Designing a minibinder against a Planctomycetia PH domain-containing protein

We began with a 63-residue minibinder that lay against its target mainly through its second and third helices and the loop between them. The target was a PH domain-containing protein from Planctomycetia, or possibly one domain of it. Every structure and outcome here was computed, and none was checked by experiment.

The target sequence: MQQTLSSRDDFEYWLSNMDDVLESFLAGQPEEIRRRLDFSGPSLDVVESIILRIYPDTDSMLEASQSQSVNALSCYVGETFRKTLGGKWDIRLDDPKFAFAGLPILVGGLNQAAPRCPLTLTTATADRRTGNYLRTILENAARK

The starting binder: MKIEDILSDEEIAELFLEWLKKNGSKENAAILEEEMEYPISYDDMHILFGENFVKFVEEEESQ

A model of the two together, with the target as the first chain:
């Protein structure tokens, strides 16, 4: 089950810790990989290859032992989208029917008709297994 | 009878989109429309929409 946040305070803490999460994630990568993780659209193929190598399916990403790793990957994906398309991080807590209720989302970016949830984009990657899913979504959004 | 054995993923996505529009979540419908710009599978819909998708499937299979 995906971890949801229960309050705006929890979201603000999550957000305030993101730079440290990203720094630790990048530092943990081999130099040749770290050099390619520059928050560009093409770097999404690199992070996607990391996901596909580690995780055979979405269930493997959702195991409790993986929550920190999956959070770091989703922060990278989300920051790449935010840096490319603009917008800001937010959270919706008041509607349990909303698909991304309690999950950090991106809103207000370029040509954005709907909120994006980097965590679900990240976990869907393990199911779709195309090797270019994340970059394709980013590029399609940029061209609208 | 299971809809995934009868219908293509594209057909299921179109039915699910209409279900989302009717069941009061325009924002969830917009999310699915954006995802459908890339071919979307049955499992993708379950992953992305969780209990919304499960409820849709249960309703379709109880017809």
């Amino acid at each position: 089950m995906q971890q949801t946040l229960s309050s705006r305070d929890d979201f603000e803490y999550w957000l305030s810790n993101m730079d440290d999460v990203l720094e630790s994630f990048l530092a943990g990568q081999p130099e040749e990989i770290r050099r390619r993780l520059d928050f560009s659209g093409p770097s999404l193929d690199v992070v996607e290859s990391i996901i596909l190598r580690i995780y055979p399916d979405t269930d493997s990403m959702l195991e409790a032992s993986q929550s920190q790793s999956v959070n770091a990957l989703s922060c990278y994906v989300g920051e790449t989208f935010r840096k490319t398309l603009g917008g800001k991080w937010d959270i919706r807590l008041d509607d349990p029917k909303f698909a991304f209720a309690g999950l950090p989302i991106l809103v207000g970016g370029l040509n954005q008709a709907a909120p994006r949830c980097p965590l679900t984009l990240t976990t869907a990657t393990a199911d779709r297994r195309t090797g270019n899913y994340l970059r394709t979504i980013l590029e399609n959004a940029a061209r609208k | 009878m299971k809809i995934e054995d009868i219908l293509s993923d594209e057909e299921i996505a179109e039915l699910f989109l209409e279900w989302l529009k009717k069941n009061g979540s325009k924002e969830n419908a917009a999310i699915l429309e954006e995802e459908m710009e890339y071919p979307i599978s049955y499992d993708d819909m379950h992953i992305l929409f969780g209990e919304n998708f499960v409820k849709f499937v249960e309703e379709e299979e109880s017809q």

On the binder's second helix, E27, N28 and I31 gathered around the target loop bearing F98, while E34 and E37 formed salt bridges with target R116 and K144. Binder Y38, in the connecting loop, lay against target Y133 and its neighbours. The third helix brought D43, D44 and I47 near target D127, and rested L48 and F49 on target T120 and A99. From the fourth helix, N52 hydrogen-bonded to the backbone of target K97. Each design that followed made one substitution in the best design so far, which I'll call the parent.

The first substitution, E34Y, replaced the glutamate paired with target R116. Carrying it, the binder was predicted to attach less firmly. No reliable bound arrangement emerged, so we could not tell whether the cost came from the missing charge or the bulky ring. We kept the starting design.

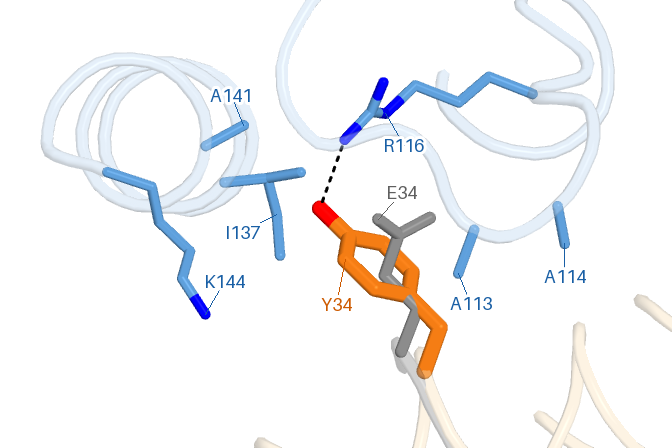
E34Y is shown near target R116, A113 and A114, with the old side chain in gray, the new one in orange and target residues in blue. Each close-up shows one of several predicted models, with close polar atoms joined by dashes; the text follows the consensus of the predictions, so the two can differ.

Let's talk about E35Y, next door, where the glutamate only grazed target L121 and Y133. It made little difference to predicted binding. The tyrosine hydrogen-bonded to target T120 and leaned on L121, but these added contacts brought no clear benefit, and the parent stayed.

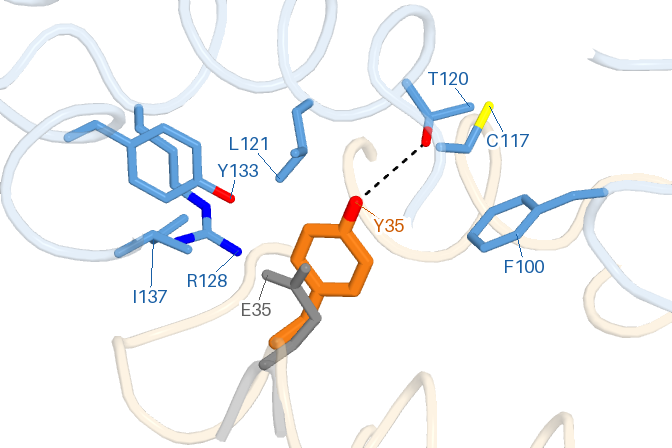
E35Y is shown with target T120, L121 and Y133.

E27Y changed a glutamate that formed a salt bridge with target R92 and lay against F98 and P115. Swapping in tyrosine left a far weaker binder in the prediction, with no dependable placement on the target. The glutamate probably suited this spot because its carbon stem could pack while its charged tip met the arginine.

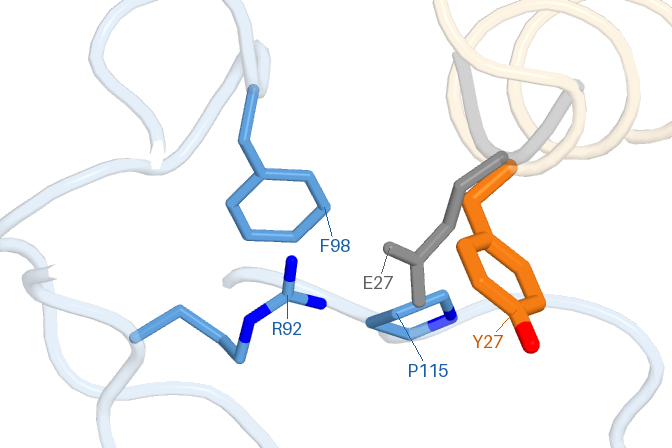
The E27Y variant is laid onto the parent's pose, beside target R92, F98 and P115.

Y38G removed the loop side chain that touched target R128, Y133, T136 and I137 and hydrogen-bonded to T130. In the model, this appeared to leave the design far worse at binding, and its position became uncertain. Glycine offered nothing to cover that broad surface, and it may also have loosened the loop.

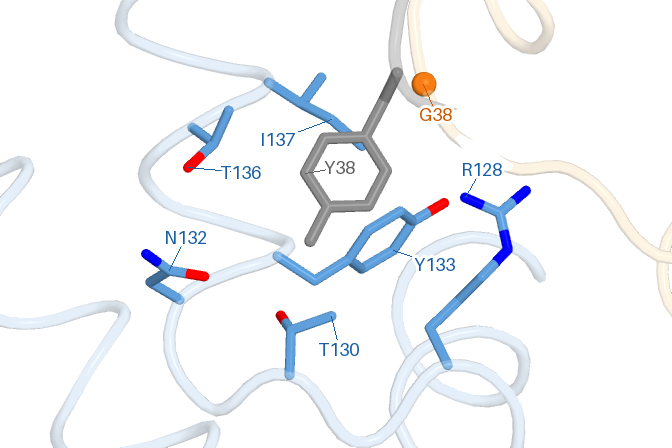
Y38G is shown among target R128, T130, Y133, T136 and I137.

On the third helix, D44M replaced an aspartate that paired with target R128 but also sat close to the negative charge of D127. Relative to the parent, it made the predicted interaction stronger. The methionine packed against target A124 and D127. Elsewhere, binder E35 gained a backbone hydrogen bond to target R128, binder D43 was no longer close to D127, and binder I31 lost touch with target A114. Trading repulsion for packing was apparently worth more than the old salt bridge. This design became the parent.

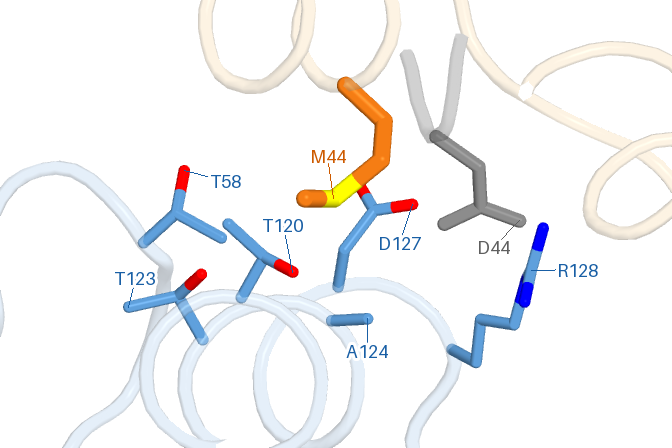
D44M is shown with target A124, D127 and R128.

Consider N28V, back on the second helix. The asparagine hydrogen-bonded to the backbone of target K97 and A99 and rested against F98. With valine, the computed affinity fell far below the parent's, and the binder could not be placed with confidence. A valine side chain has no way to make those hydrogen bonds, which was the likely problem.

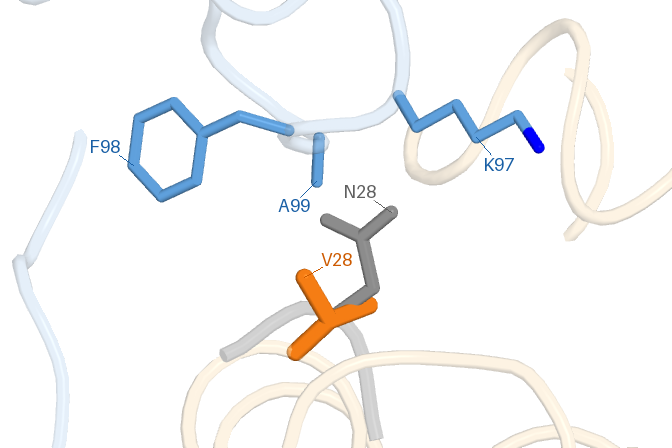
N28V is shown beside target K97, F98 and A99.

N28M offered a longer, more flexible side chain in place of that same backbone-binding asparagine. Carrying methionine, the binder was expected to hold on far less firmly, and again no trustworthy complex emerged. Flexibility and hydrophobic surface seemed a poor exchange for the amide's hydrogen bonds.

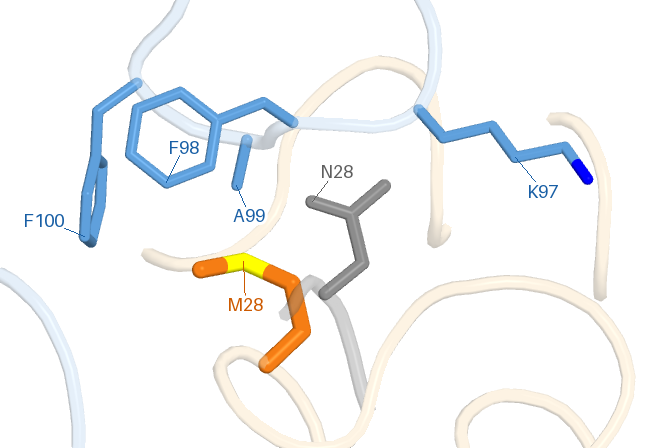
N28M is shown with the target loop from K97 to F100.

Now let's talk about I31L. This second-helix isoleucine sat against two target rings, F98 and F100. The substitution badly hurt predicted binding and left no convincing pose to inspect. Leucine has the same atoms as isoleucine but branches one carbon farther out, so the fit against those rings presumably depended on shape as well as hydrophobicity.

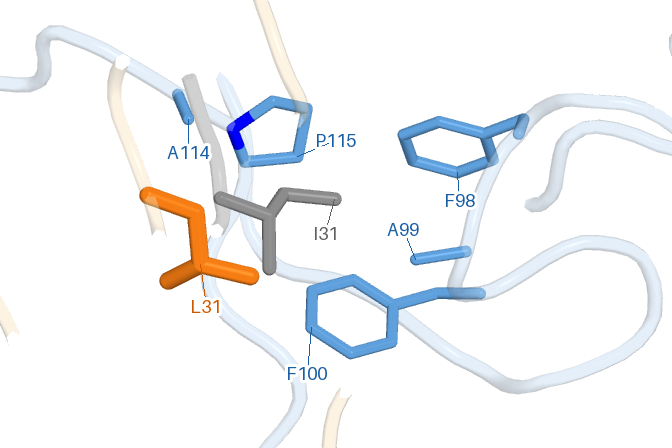
I31L is shown with target F98, F100, A114 and P115.

L48Y changed a third-helix leucine that rested on target T120. Swapping in tyrosine gave about as good a binder as the parent, by prediction. The ring reached target F100 and A124 as well as T120. However, binder E35 lost its backbone hydrogen bond and a salt bridge to target R128, binder Y38 lost its packing on that arginine, and binder D43 came close to target D127 again. The gains and losses may have cancelled, and the substitution was not kept.

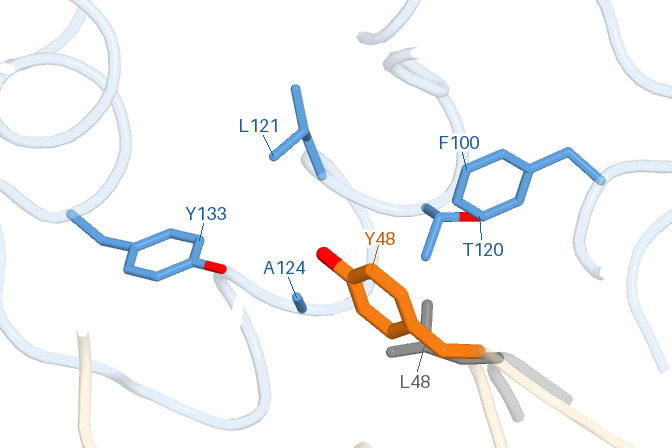
L48Y is shown with target F100, T120 and A124.

S25A altered a binder loop serine that had no consistent contact with the target. In the model, the design appeared no better or worse at binding. Alanine made no lasting contact either, as we might expect just outside the interface. The parent still carried D44M alone.

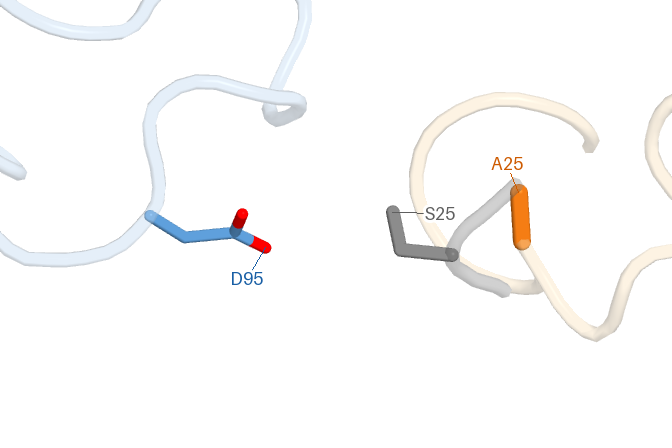
S25A is shown with target D95.

D43K reversed the charge of a third-helix aspartate that had no stable partner on the target in this parent. The modelled interaction became stronger. The lysine formed a salt bridge with target D59, and a positive charge probably also suited a neighbourhood that included target D127. We carried D43K forward alongside D44M.

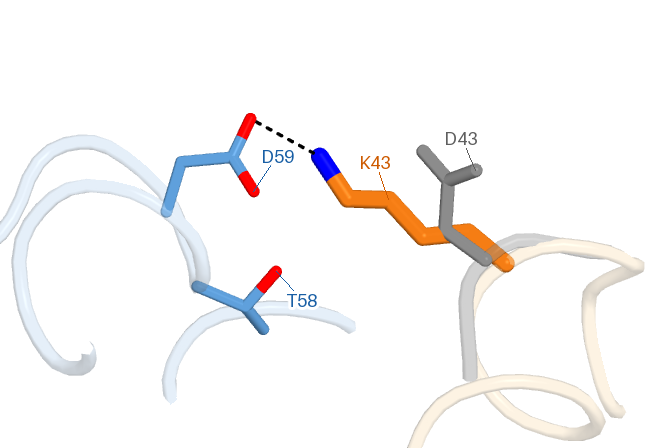
D43K is shown beside target T58 and D59.

Consider next N28D. In the new parent, the asparagine bonded to the backbone of target K97 and A99 and packed against F98 and A99. Aspartate lowered the predicted affinity. It kept the F98 contact and the bond to A99, but lost the bond to K97 and the packing on A99. Although similar in shape to asparagine, its charged side chain cannot donate a hydrogen bond, which suggested that this loop needed a donor as well as an acceptor.

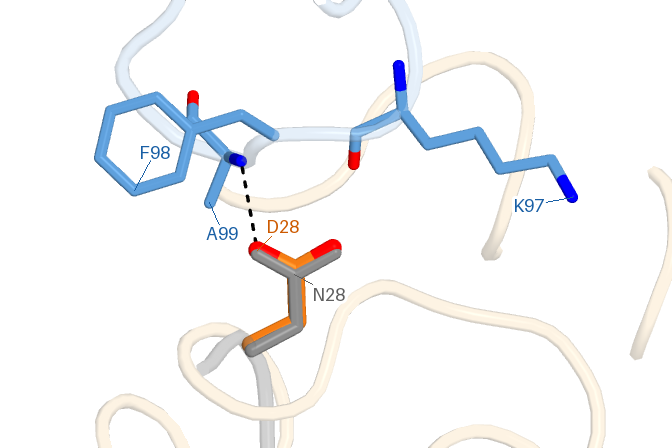
N28D is shown with target K97, F98 and A99.

Y38N put a small polar residue in place of the ring, which now lay on target R128, Y133 and I137. With this substitution, the binder was predicted to attach less firmly. The asparagine only brushed R128 and Y133. Taken with the glycine design, this pointed to a need for a large side chain to span the patch.

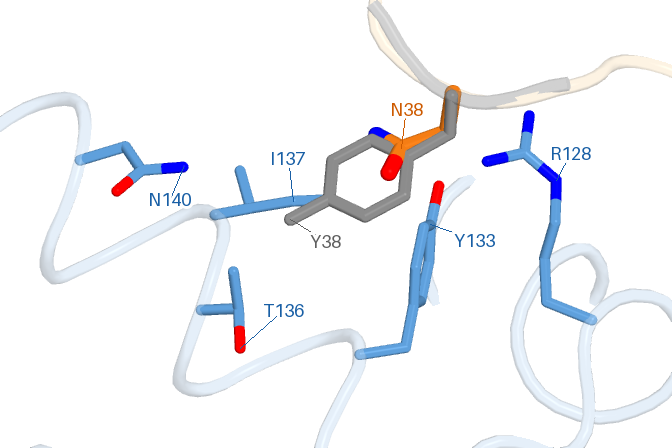
Y38N is shown with target R128, Y133 and I137.

Let's turn to L48I, another substitution of the leucine resting on target T120. It helped predicted binding. Isoleucine held on to T120 and added target F100, although binder E37 lost its salt bridge with target K144. Tyrosine had reached F100 too, so the advantage may have lain in getting there with a compact side chain that left the binder's packing on target R128 intact. L48I joined D43K and D44M in the parent.

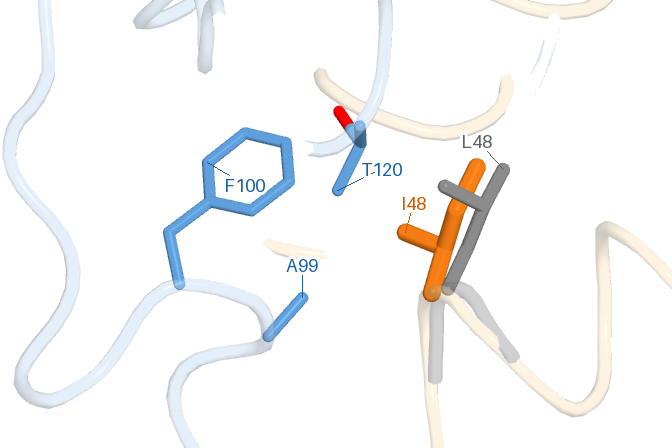
L48I is shown with target A99, F100 and T120.

M44Y replaced the methionine, which by now lay along target T123, A124 and D127. Swapping in tyrosine left a weaker binder in the calculation. Yet the ring kept all those partners, reached target T58, and hydrogen-bonded to T123 and to the backbone of T120 and A124. The losses fell on its neighbours, as binder I47 came off target T123 and binder I48 came off T120. The rigid ring may have made room for itself at the expense of the rest of the helix, so methionine seemed the better fit.

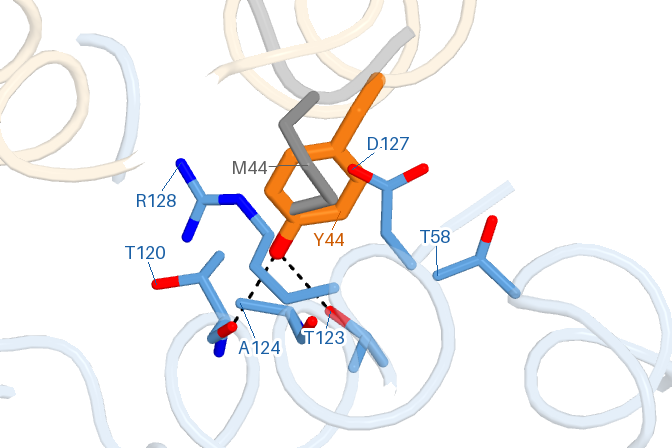
M44Y is shown among target T58, T120, T123, A124 and D127.

E34D shortened the glutamate that paired with target R116, while preserving its charge. In the model, binding appeared about the same, and the parent stayed. The aspartate lost the salt bridge and only skimmed target A113 and A114, while binder Y38 gained a backbone hydrogen bond to target R128. The bridge itself therefore looked dispensable, and the earlier trouble with tyrosine more likely came from its bulk or from having no negative charge there.

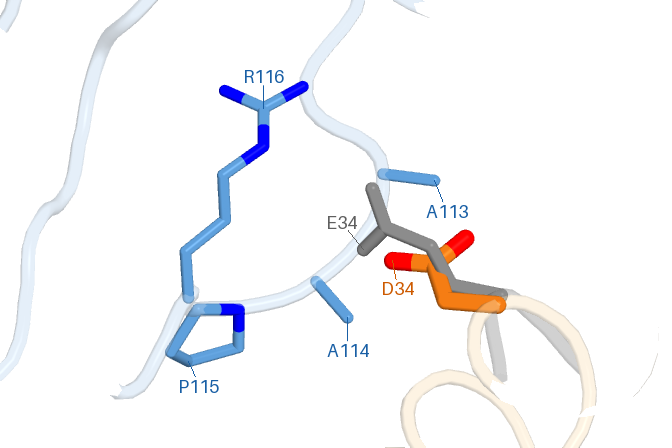
E34D is shown near target A113, A114 and R116.

N28Y brought an aromatic ring to where asparagine gripped the backbone of target K97 and A99 and touched F98. Relative to the parent, it made the predicted interaction far weaker, with no well-defined pose. Tyrosine can form hydrogen bonds, but its hydroxyl probably lay much too far out to stand in for the amide.

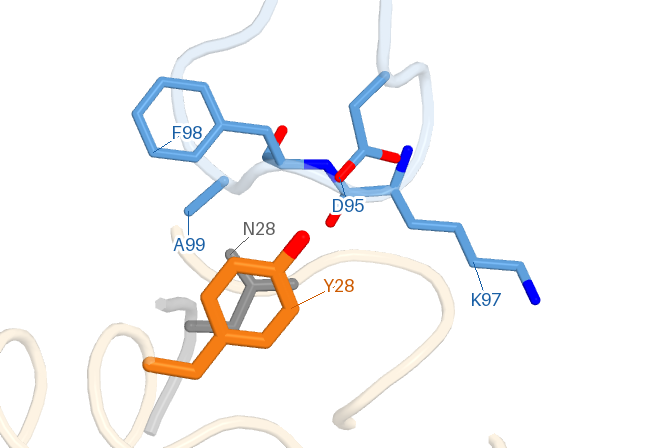
N28Y is shown with target D95, K97, F98 and A99.

And consider N28W, which put the largest side chain in place of that asparagine against the target's K97 to A99 stretch. The computed affinity dropped far below the parent's, and no credible bound arrangement was found. As with the other replacements here, the likely cause was the loss of a small amide matched to the target backbone, perhaps made worse by crowding.

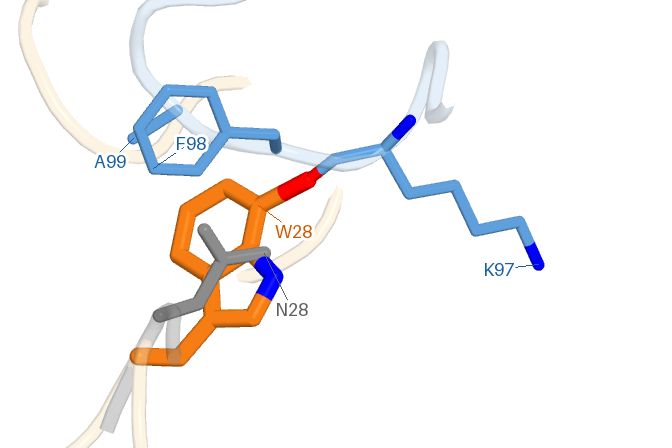
N28W is shown beside target K97, F98 and A99.

The best design overall thus carried D43K, D44M and L48I, all on the third helix. It was predicted to bind far better than the start, and its interface was modelled with confidence.

Its sequence: MKIEDILSDEEIAELFLEWLKKNGSKENAAILEEEMEYPISYKMMHIIFGENFVKFVEEEESQ

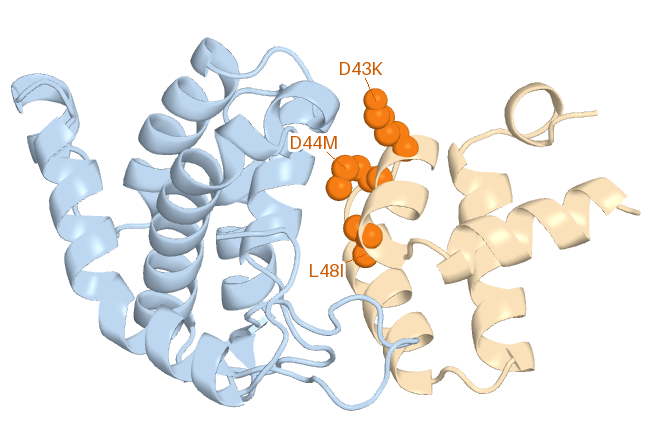
The whole final complex is shown with the target in pale blue, the binder in pale orange and the side chains from D43K, D44M and L48I as orange spheres.

So what did this target want from a binder? At the target loop around F98, the predictions favored a glutamate at binder position 27 to meet R92, an asparagine at 28 to bond to the backbone, and an isoleucine at 31 to fit against F98 and F100. At binder position 38, they favored a broad tyrosine ring across target R128, Y133 and I137. Along the third helix, they preferred a positive charge at 43 facing target D59, a flexible hydrophobic side chain at 44 over T123, A124 and D127, and a compact, branched isoleucine at 48 against F100 and T120.

Binder positions 25 and 35 tolerated the substitutions tried, and 34 accepted a shorter acid. The things to avoid, by these predictions, were acidic residues at 43 and 44, tyrosine at 27, 34 or 44, a small residue at 38, and even close chemical relatives in place of N28 or I31. Above all, the predictions favored side chains that fitted their own patch of the target while leaving the key packing of their neighbours in place.